Engineer: The target is a pentapeptide repeat-containing protein from Streptomycetaceae.

Target sequence: MHDEHRVLAVPAIPAVPASPALPAPARALAGVDLEGADLTGCDLSGADLESAHLGSADLTGARLVGTVLRDADLSGADLTRALLREADLRGADLYGANLSGADLRGARLDGALLDGADLHGAQLDGAGLDGTDLRTALRLERRQLMAALPTARTLLPAAPVVDPAVYAVSLRSEPASDPSHR

Starting minibinder: MRIIRVEDPDVFIAVAMEQRRKRLREALRSGEISREEAKRRLREFFEELERLAKENPGDYRVEV

Computed backbone of the complex, before any changes:
């Protein structure tokens, strides 16, 4: 019983077959507890994971194409290079998640919580961002945002007119000589 | 494992968060912490990193 997380971390959730839209047990996973699970490379495409507990799960390279993840808890999950094309992430909790390199093209991220999420290299073309707060998202570049579908309700990160790294390098060049060395 | 210097606060936070995510996942799997404690520690850690990034801009140390 209390090894349910460990049992679910074993590949007891097989590659979900591409089946008709009828919910099969393996594809009808709404509310399932997969906290901390090892789901690396799993195929959950088209699955219903609405409100699932996926906090801190390892979903590196998982196939989640068209997966329903509305209101799912993905806080702290590792979604590095996950295939999330057309996934429904509306209202999902992605606080502190690693989305670097993820394929989010056409995904719905409206109302998702992305505080502290790492979006480095994520593909956001056509992604819905209505009501999404991106102000503390990490490593989000302007070109990624411009490829997506932000609205007037999207909260954007501060534009780094001066990249702190670039700014710090410039300051070091000018006063780089150490005046305390005298 | 190495310690590197980074100047970009987003890179600093992202790398530190990666290490914390791994530790939290291990603690969850072992039963050491609950789901709610993992979420609390993740949020507290991120908030602390944001404070540190403001206090020491441009000179961060991070383990890779």
């Amino acid at each position: 019983m209390h090894d349910e997380h460990r049992v679910l971390a074993v590949p007891a959730i097989p590659a979900v077959p591409a089946s008709p839209a009828l919910p099969a047990p393996a594809r009808a996973l709404a509310g399932v507890d997969l906290e901390g699970a090892d789901l690396t490379g799993c195929d959950l495409s088209g699955a219903d994971l609405e409100s699932a507990h996926l906090g801190s799960a390892d979903l590196t390279g998982a196939r989640l194409v068209g997966t329903v993840l509305r209101d799912a808890d993905l806080s702290g999950a590792d979604l590095t290079r996950a295939l999330l094309r057309e996934a429904d992430l509306r209202g999902a909790d992605l606080y502190g998640a690693n989305l670097s390199g993820a394929d989010l093209r056409g995904a719905r991220l409206d109302g998702a919580l992305l505080d502290g999420a790492d979006l480095h290299g994520a593909q956001l073309d056509g992604a819905g961002l209505d009501g999404t707060d991106l102000r503390t998202a990490l490593r989000l570049e302007r070109r990624q945002l411009m490829a997506a579908l932000p609205t007037a309700r999207t909260l954007l990160p501060a534009a780094p007119v001066v990249d702190p790294a670039v700014y710090a390098v410039s300051l070091r060049s000018e006063p780089a000589s150490d005046p305390s060395h005298r | 494992m190495r310690i590197i210097r980074v100047e970009d606060p987003d890179v600093f936070i992202a790398v530190a968060m990666e290490q914390r995510r791994k530790r939290l996942r291990e603690a969850l799997r072992s039963g050491e912490i609950s789901r709610e404690e993992a979420k609390r520690r993740l949020r507290e850690f991120f908030e602390e990193l944001e404070r540190l990034a403001k206090e020491n801009p441009g000179d961060y140390r991070v383990e890779v």

Analyst: All structures and binding effects here are computed by a model rather than measured.

Engineer: What happens if the binder takes glutamate 18 to tyrosine and arginine 25 to tyrosine in helix 1, with leucine 42 to histidine and phenylalanine 46 to asparagine in helix 2?

Analyst: The variant ranks far lower than the start, with no reliable pose. Originally, Glu18 hydrogen-bonds to target Asn98, Arg25 lies against target Ser56 and Asp58, and Leu42 and Phe46 both rest on target Tyr95. More polar side chains probably cover that ring poorly, though any of the replacements could be responsible.

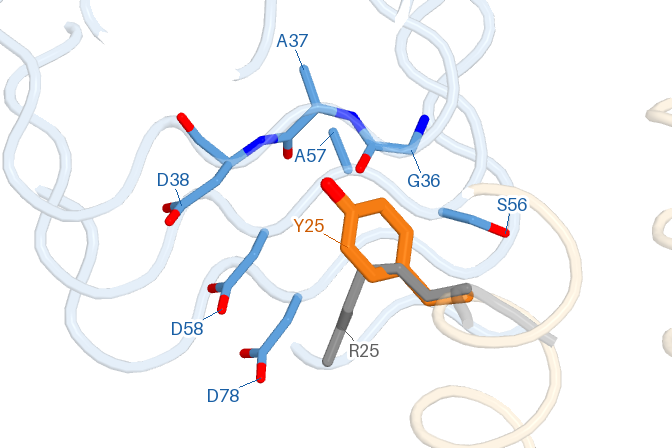
Arginine 25 to tyrosine, overlaid on the earlier pose near target Ser56 and Asp58, with the old side chain gray, the new one orange and target residues blue. Only one of the repeated predictions is pictured each time, with dashes for its possible hydrogen bonds; the text follows the consensus of the predictions, so the two can differ.

Engineer: Back on the starting design, how about aspartate 10 to asparagine, isoleucine 13 to lysine, arginine 35 to asparagine and leucine 42 to valine?

Analyst: That is predicted to weaken binding greatly. The binder shifts, and Asn10 only grazes target Leu138 and Arg139, losing Asp10's backbone hydrogen bond. Neutral Asn35 hydrogen-bonds to target Glu35 but cannot reproduce Arg35's salt bridges to that residue and target Asp33. Lys13 still meets target Leu138, and Val42 target Tyr95, so the lost polar contacts are likelier suspects.

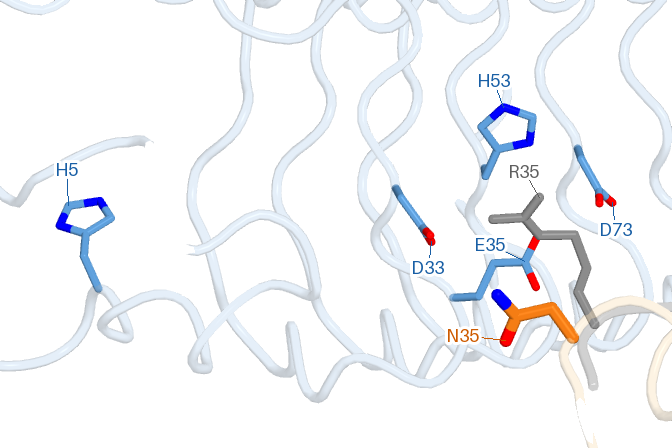
Arginine 35 to asparagine, beside target Asp33, Glu35 and His53.

Engineer: And glutamate 7 to threonine in a loop, with isoleucine 13 to glycine, arginine 21 to glutamine and arginine 25 to proline in helix 1?

Analyst: It ranks far lower, and the model cannot place it with confidence. Glu7 has no lasting contact, but Ile13 covers target Leu138, and Arg21 hydrogen-bonds to the backbone of target Gly96. Glycine and proline both tend to destabilize helices, so the helix itself may suffer.

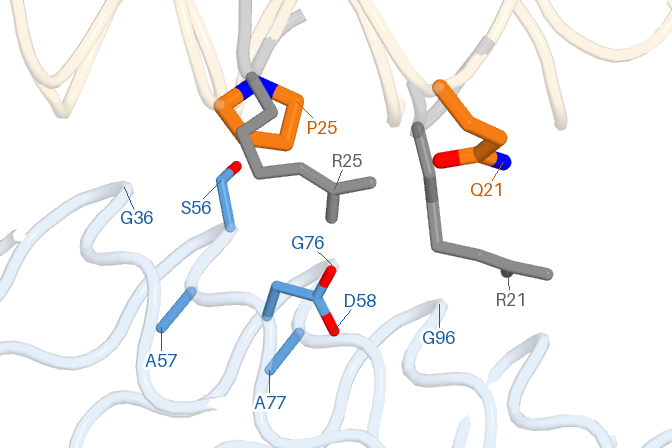
Arginine 25 to proline and arginine 21 to glutamine, overlaid on the earlier pose near target Ser56, Asp58 and Gly96.

Engineer: What about aspartate 10 to glutamine, glutamate 47 to lysine in helix 2, and asparagine 56 to glutamine and aspartate 59 to asparagine in a loop?

Analyst: This variant ranks higher and becomes the running best. The pose shifts, yet Gln10 keeps Asp10's packing against target Leu138 and Arg139 and its hydrogen bond to the Arg139 backbone. Position 47 only brushes target Tyr95 either way, and the loop positions stay clear. The contacts don't explain the gain, though shedding negative charge may suit this aspartate-rich target.

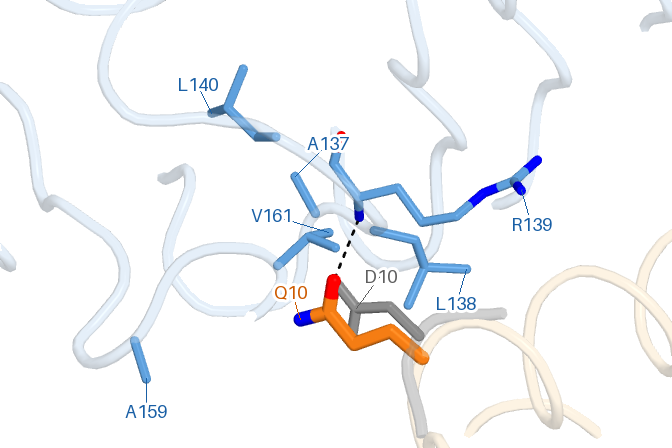
Aspartate 10 to glutamine, beside target Leu138 and Arg139.

Engineer: From that design, what do arginine 35 to alanine and phenylalanine 46 to leucine do in helix 2?

Analyst: They are predicted to be severely damaging, leaving no dependable pose. Alanine cannot replace Arg35's salt bridge to target Asp33. Leucine stays hydrophobic but lacks the broad ring that Phe46 lays across target Tyr95, Gly116 and Thr136. Either loss could matter.

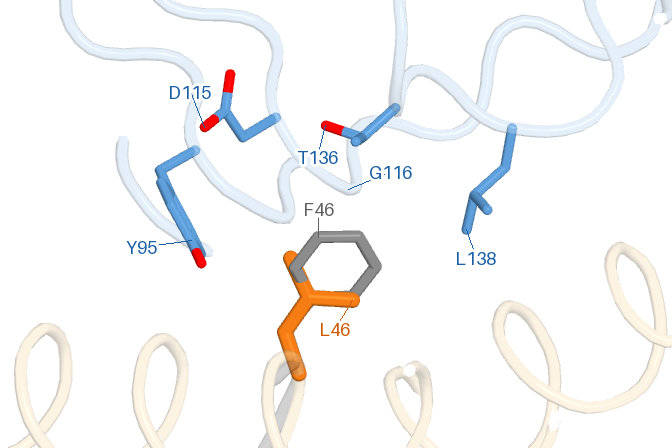
Phenylalanine 46 to leucine, overlaid on the earlier pose near target Tyr95, Gly116 and Thr136.

Engineer: Suppose we take valine 11 to isoleucine in helix 1 and phenylalanine 46 to glutamate?

Analyst: The ranking falls far below the running best, and the placement is uncertain. Val11 only skims target Arg139, and isoleucine is a modest change. I suspect Glu46 more, since it trades aromatic packing for a negative charge near target Asp115.

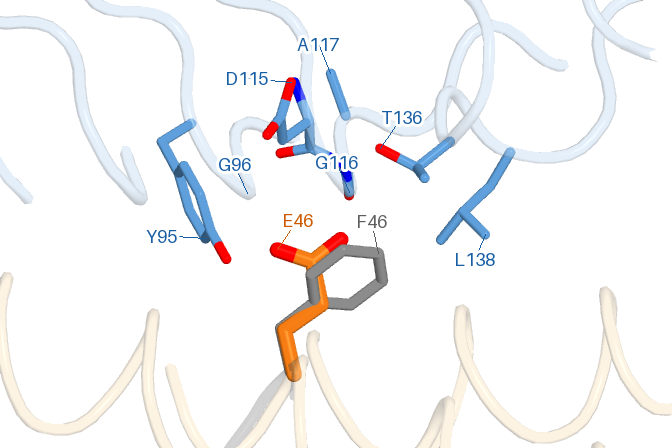
Phenylalanine 46 to glutamate, overlaid on the earlier pose near target Tyr95 and Asp115.

Engineer: Along helix 1, how do glutamate 18 to asparagine, arginine 21 to tyrosine, arginine 25 to leucine and arginine 29 to leucine fare?

Analyst: Predicted binding is much weaker, with no convincing pose. In the running best, Arg21 and Arg29 hydrogen-bond to the backbone at target Gly96 and Gly36 respectively, while Arg25 lies against target Asp58. Long, positive hydrogen-bond donors plausibly suit these acidic loops better than the replacements do.

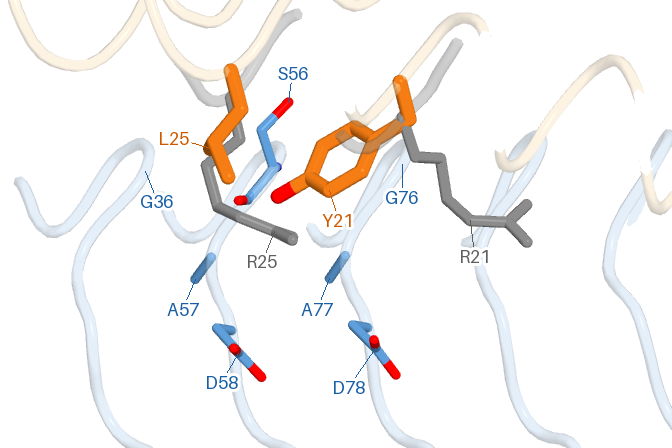
Arginine 21 to tyrosine and arginine 25 to leucine, overlaid on the earlier pose near target Asp58, Gly76 and Asp78.

Engineer: Take glutamine 10 to methionine, arginine 21 to tyrosine, arginine 35 to asparagine and arginine 43 to tyrosine. Where does that land?

Analyst: It ranks far lower and finds no trustworthy pose. Arg43 normally pairs with target Asp93 while leaning on target Tyr95; tyrosine might pack there but cannot form the salt bridge. Arg35's charge and Arg21's reach to the target backbone go too, so the cause is unresolved.

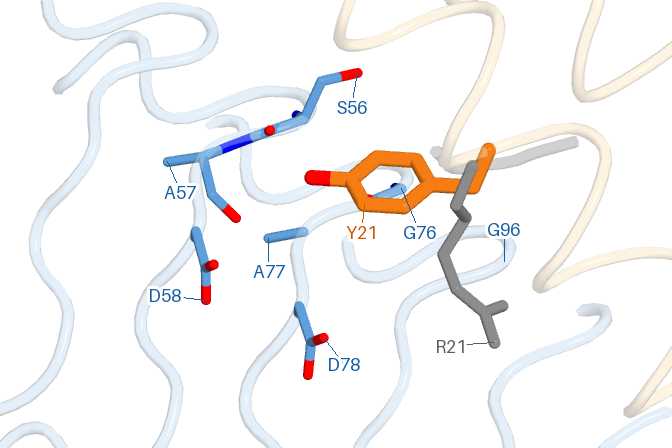
Arginine 21 to tyrosine, overlaid on the earlier pose near target Gly76, Asp78 and Gly96.

Engineer: What about valine 11 to aspartate and glutamate 18 to glutamine, both in helix 1?

Analyst: The pair is predicted to be tolerated, ranking about level, and is not carried forward. Asp11 forms a salt bridge with target Arg139. Glu18 sits near the like-charged target Asp78, whereas Gln18 hydrogen-bonds to both it and target Asn98. However, the pose shifts and binder Lys39 loses its packing on target Asp73, perhaps offsetting those gains.

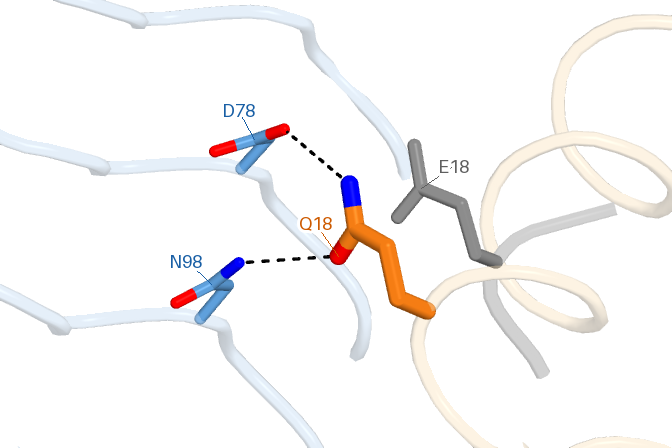
Glutamate 18 to glutamine, beside target Asp78 and Asn98.

Engineer: And glutamate 18 to glutamine with serine 34 to asparagine, in the loop between the helices?

Analyst: The ranking is essentially unchanged, so the running best stays. Here Gln18 makes no steady contact, losing the hydrogen bond along with the repulsion. Asn34 brushes target Glu4 and Glu35, and binder Arg35 gains a salt bridge to target Asp3, without a net predicted benefit.

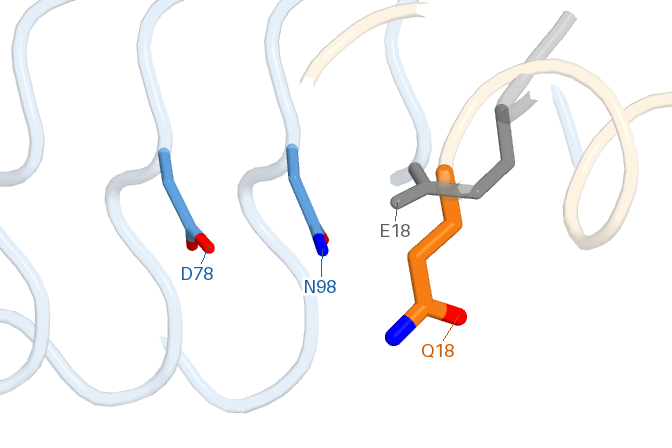
Glutamate 18 to glutamine, shown with target Asp78 and Asn98.

Engineer: How does methionine 1 to glycine, at the binder's tip, do with valine 11 to aspartate?

Analyst: It is predicted to strengthen binding, and both replacements enter the running best. Position 1 stays off the target, while Asp11 again turns a glancing contact with target Arg139 into a salt bridge. That is a plausible cause, but Asp11 brings no gain alongside Gln18, and a contribution from Gly1 cannot be excluded.

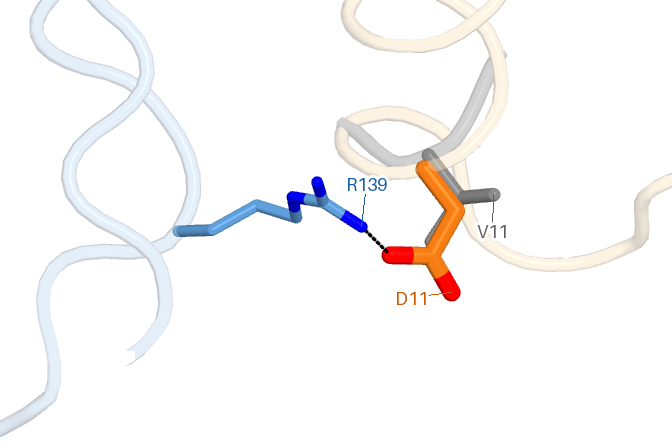
Valine 11 to aspartate, beside target Arg139.

Engineer: Building on that, what of arginine 21 to glutamine, arginine 25 to valine, arginine 29 to alanine and phenylalanine 46 to histidine?

Analyst: That variant ranks far lower, without a credible pose. The shorter, neutral replacements in helix 1 probably cannot reach the target loops around Gly36, Asp58 and Gly96 as the arginines do. Histidine keeps a ring for target Tyr95, but a smaller, more polar one.

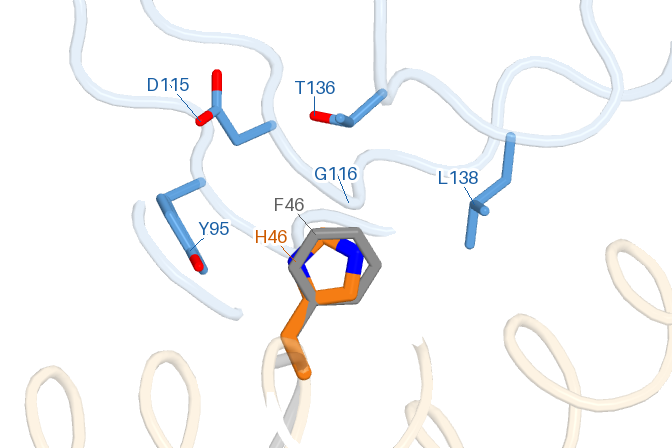
Phenylalanine 46 to histidine, overlaid on the earlier pose near target Tyr95, Gly116 and Thr136.

Engineer: What if glutamate 18 to glutamine comes with its neighbor, glutamine 19 to asparagine?

Analyst: The model predicts they are tolerated, with no real change in rank, and neither is kept. Gln18 preserves the hydrogen bond to target Asn98, and position 19 stays out of contact. Relieving the repulsion from target Asp78 seems to count for little.

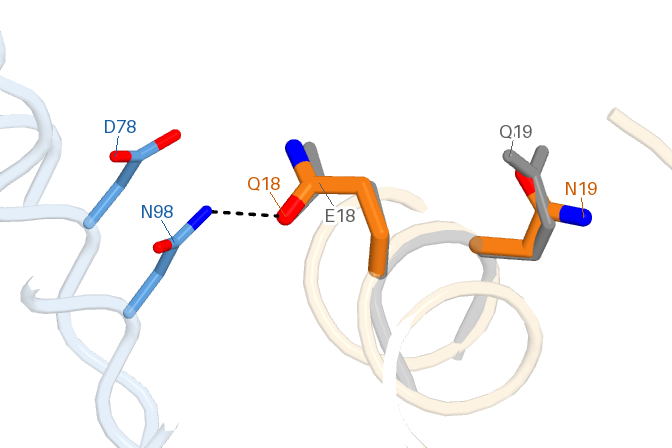
Glutamate 18 to glutamine and glutamine 19 to asparagine, shown with target Asp78 and Asn98.

Engineer: How about glutamine 10 to tryptophan, leucine 28 to arginine and arginine 29 to glutamate in helix 1, plus glutamate 50 to leucine in helix 2?

Analyst: The predicted damage is large, and no pose is secure. Tryptophan may crowd Gln10's place against target Leu138 and Arg139. Arginine could suit target Glu35, where Leu28 packs, but Glu29 cannot donate Arg29's hydrogen bond to the target backbone. Glu50 only grazes target Thr136, so its loss seems less important.

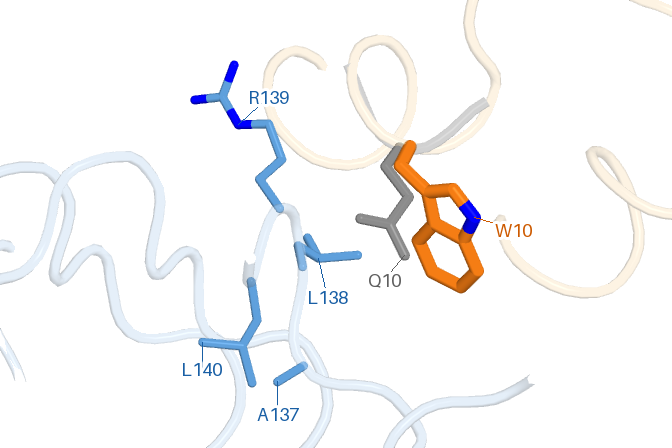
Glutamine 10 to tryptophan, overlaid on the earlier pose near target Leu138 and Arg139.

Engineer: And leucine 28 to tyrosine, arginine 35 to glutamate, arginine 43 to glutamate and glutamate 50 to lysine?

Analyst: Together they rank far lower. Binder Glu35 now faces the target's own Glu35, with repulsion replacing salt bridges despite a new hydrogen bond to target Ser56. Glu43 still touches target Tyr95 but loses the pairing with target Asp93. The pose shifts, and binder Lys39 loses its salt bridge to target Asp73. Tyr28 adds packing on target Gly36 and Lys50 stays peripheral, so the arginine charge reversals are the likeliest cause.

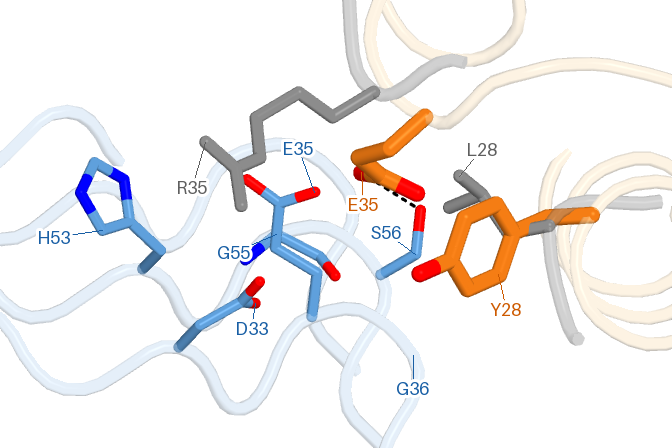
Arginine 35 to glutamate and leucine 28 to tyrosine, beside target Asp33, Glu35, Gly36 and Ser56.

Engineer: What follows from aspartate 11 to glutamate, methionine 17 to asparagine, arginine 29 to tyrosine and arginine 35 to phenylalanine?

Analyst: Binding is predicted to weaken sharply, and the pose is unreliable. Glu11 retains the charge that pairs with target Arg139, and Met17 only skims target Gly96. More suspect are the aromatic rings displacing Arg29's hydrogen bond to target Gly36 and Arg35's salt bridges to target Asp33 and Glu35.

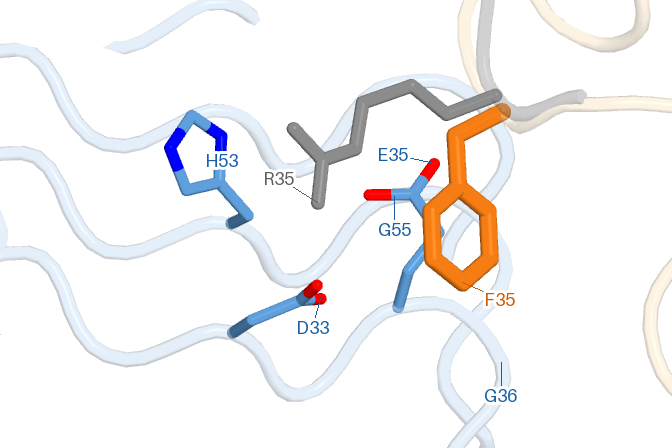
Arginine 35 to phenylalanine, overlaid on the earlier pose near target Asp33, Glu35 and His53.

Engineer: What about arginine 25 to aspartate, leucine 28 to valine, phenylalanine 46 to leucine and glutamate 50 to tyrosine?

Analyst: This ranks far lower, with no clear placement. Asp25 would bring negative charge toward target Asp58, while valine and leucine offer less surface to target Glu35 and Tyr95 respectively. Any ring contact Tyr50 might add near target Thr136 does not appear to compensate.

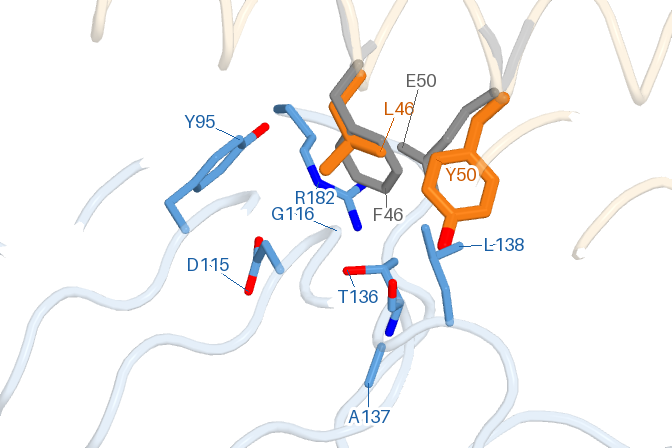
Phenylalanine 46 to leucine and glutamate 50 to tyrosine, overlaid on the earlier pose near target Tyr95 and Thr136.

Engineer: Which design comes out best overall?

Analyst: The one carrying Gly1, Gln10, Asp11, Lys47, Gln56 and Asn59. It ranks higher than the start and has a confidently predicted interface.

Final sequence: GRIIRVEDPQDFIAVAMEQRRKRLREALRSGEISREEAKRRLREFFKELERLAKEQPGNYRVEV

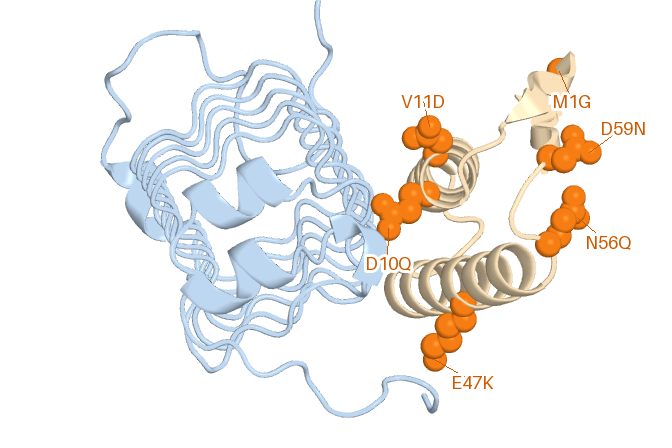
The final complex, with the target pale blue, the binder pale orange and side chains that differ from the start as orange spheres.

Engineer: So what does this target want from a binder?

Analyst: The predictions favor long, positive side chains facing its acidic loops. In helix 2, binder Arg35 pairs with target Asp33 and Glu35, Lys39 with target Asp73, and Arg43 with target Asp93. In helix 1, Arg21 and Arg29 hydrogen-bond to the target backbone, with Arg25 lying against target Asp58.

They also favor hydrophobic packing from binder Leu42 and aromatic Phe46 on target Tyr95, Ile13 on target Leu138, and Leu28 against target Glu35. Target Arg139 is the place for negative charge, supplied by binder Asp11, with Gln10 bonding to its backbone. Binder position 18 accepts glutamate or glutamine.

The predictions disfavor removing or reversing the interface arginines' charges, shrinking Phe46 or making it polar, and putting glycine or proline within helix 1. Because every variant combines replacements, these preferences are inferred from groups rather than established position by position.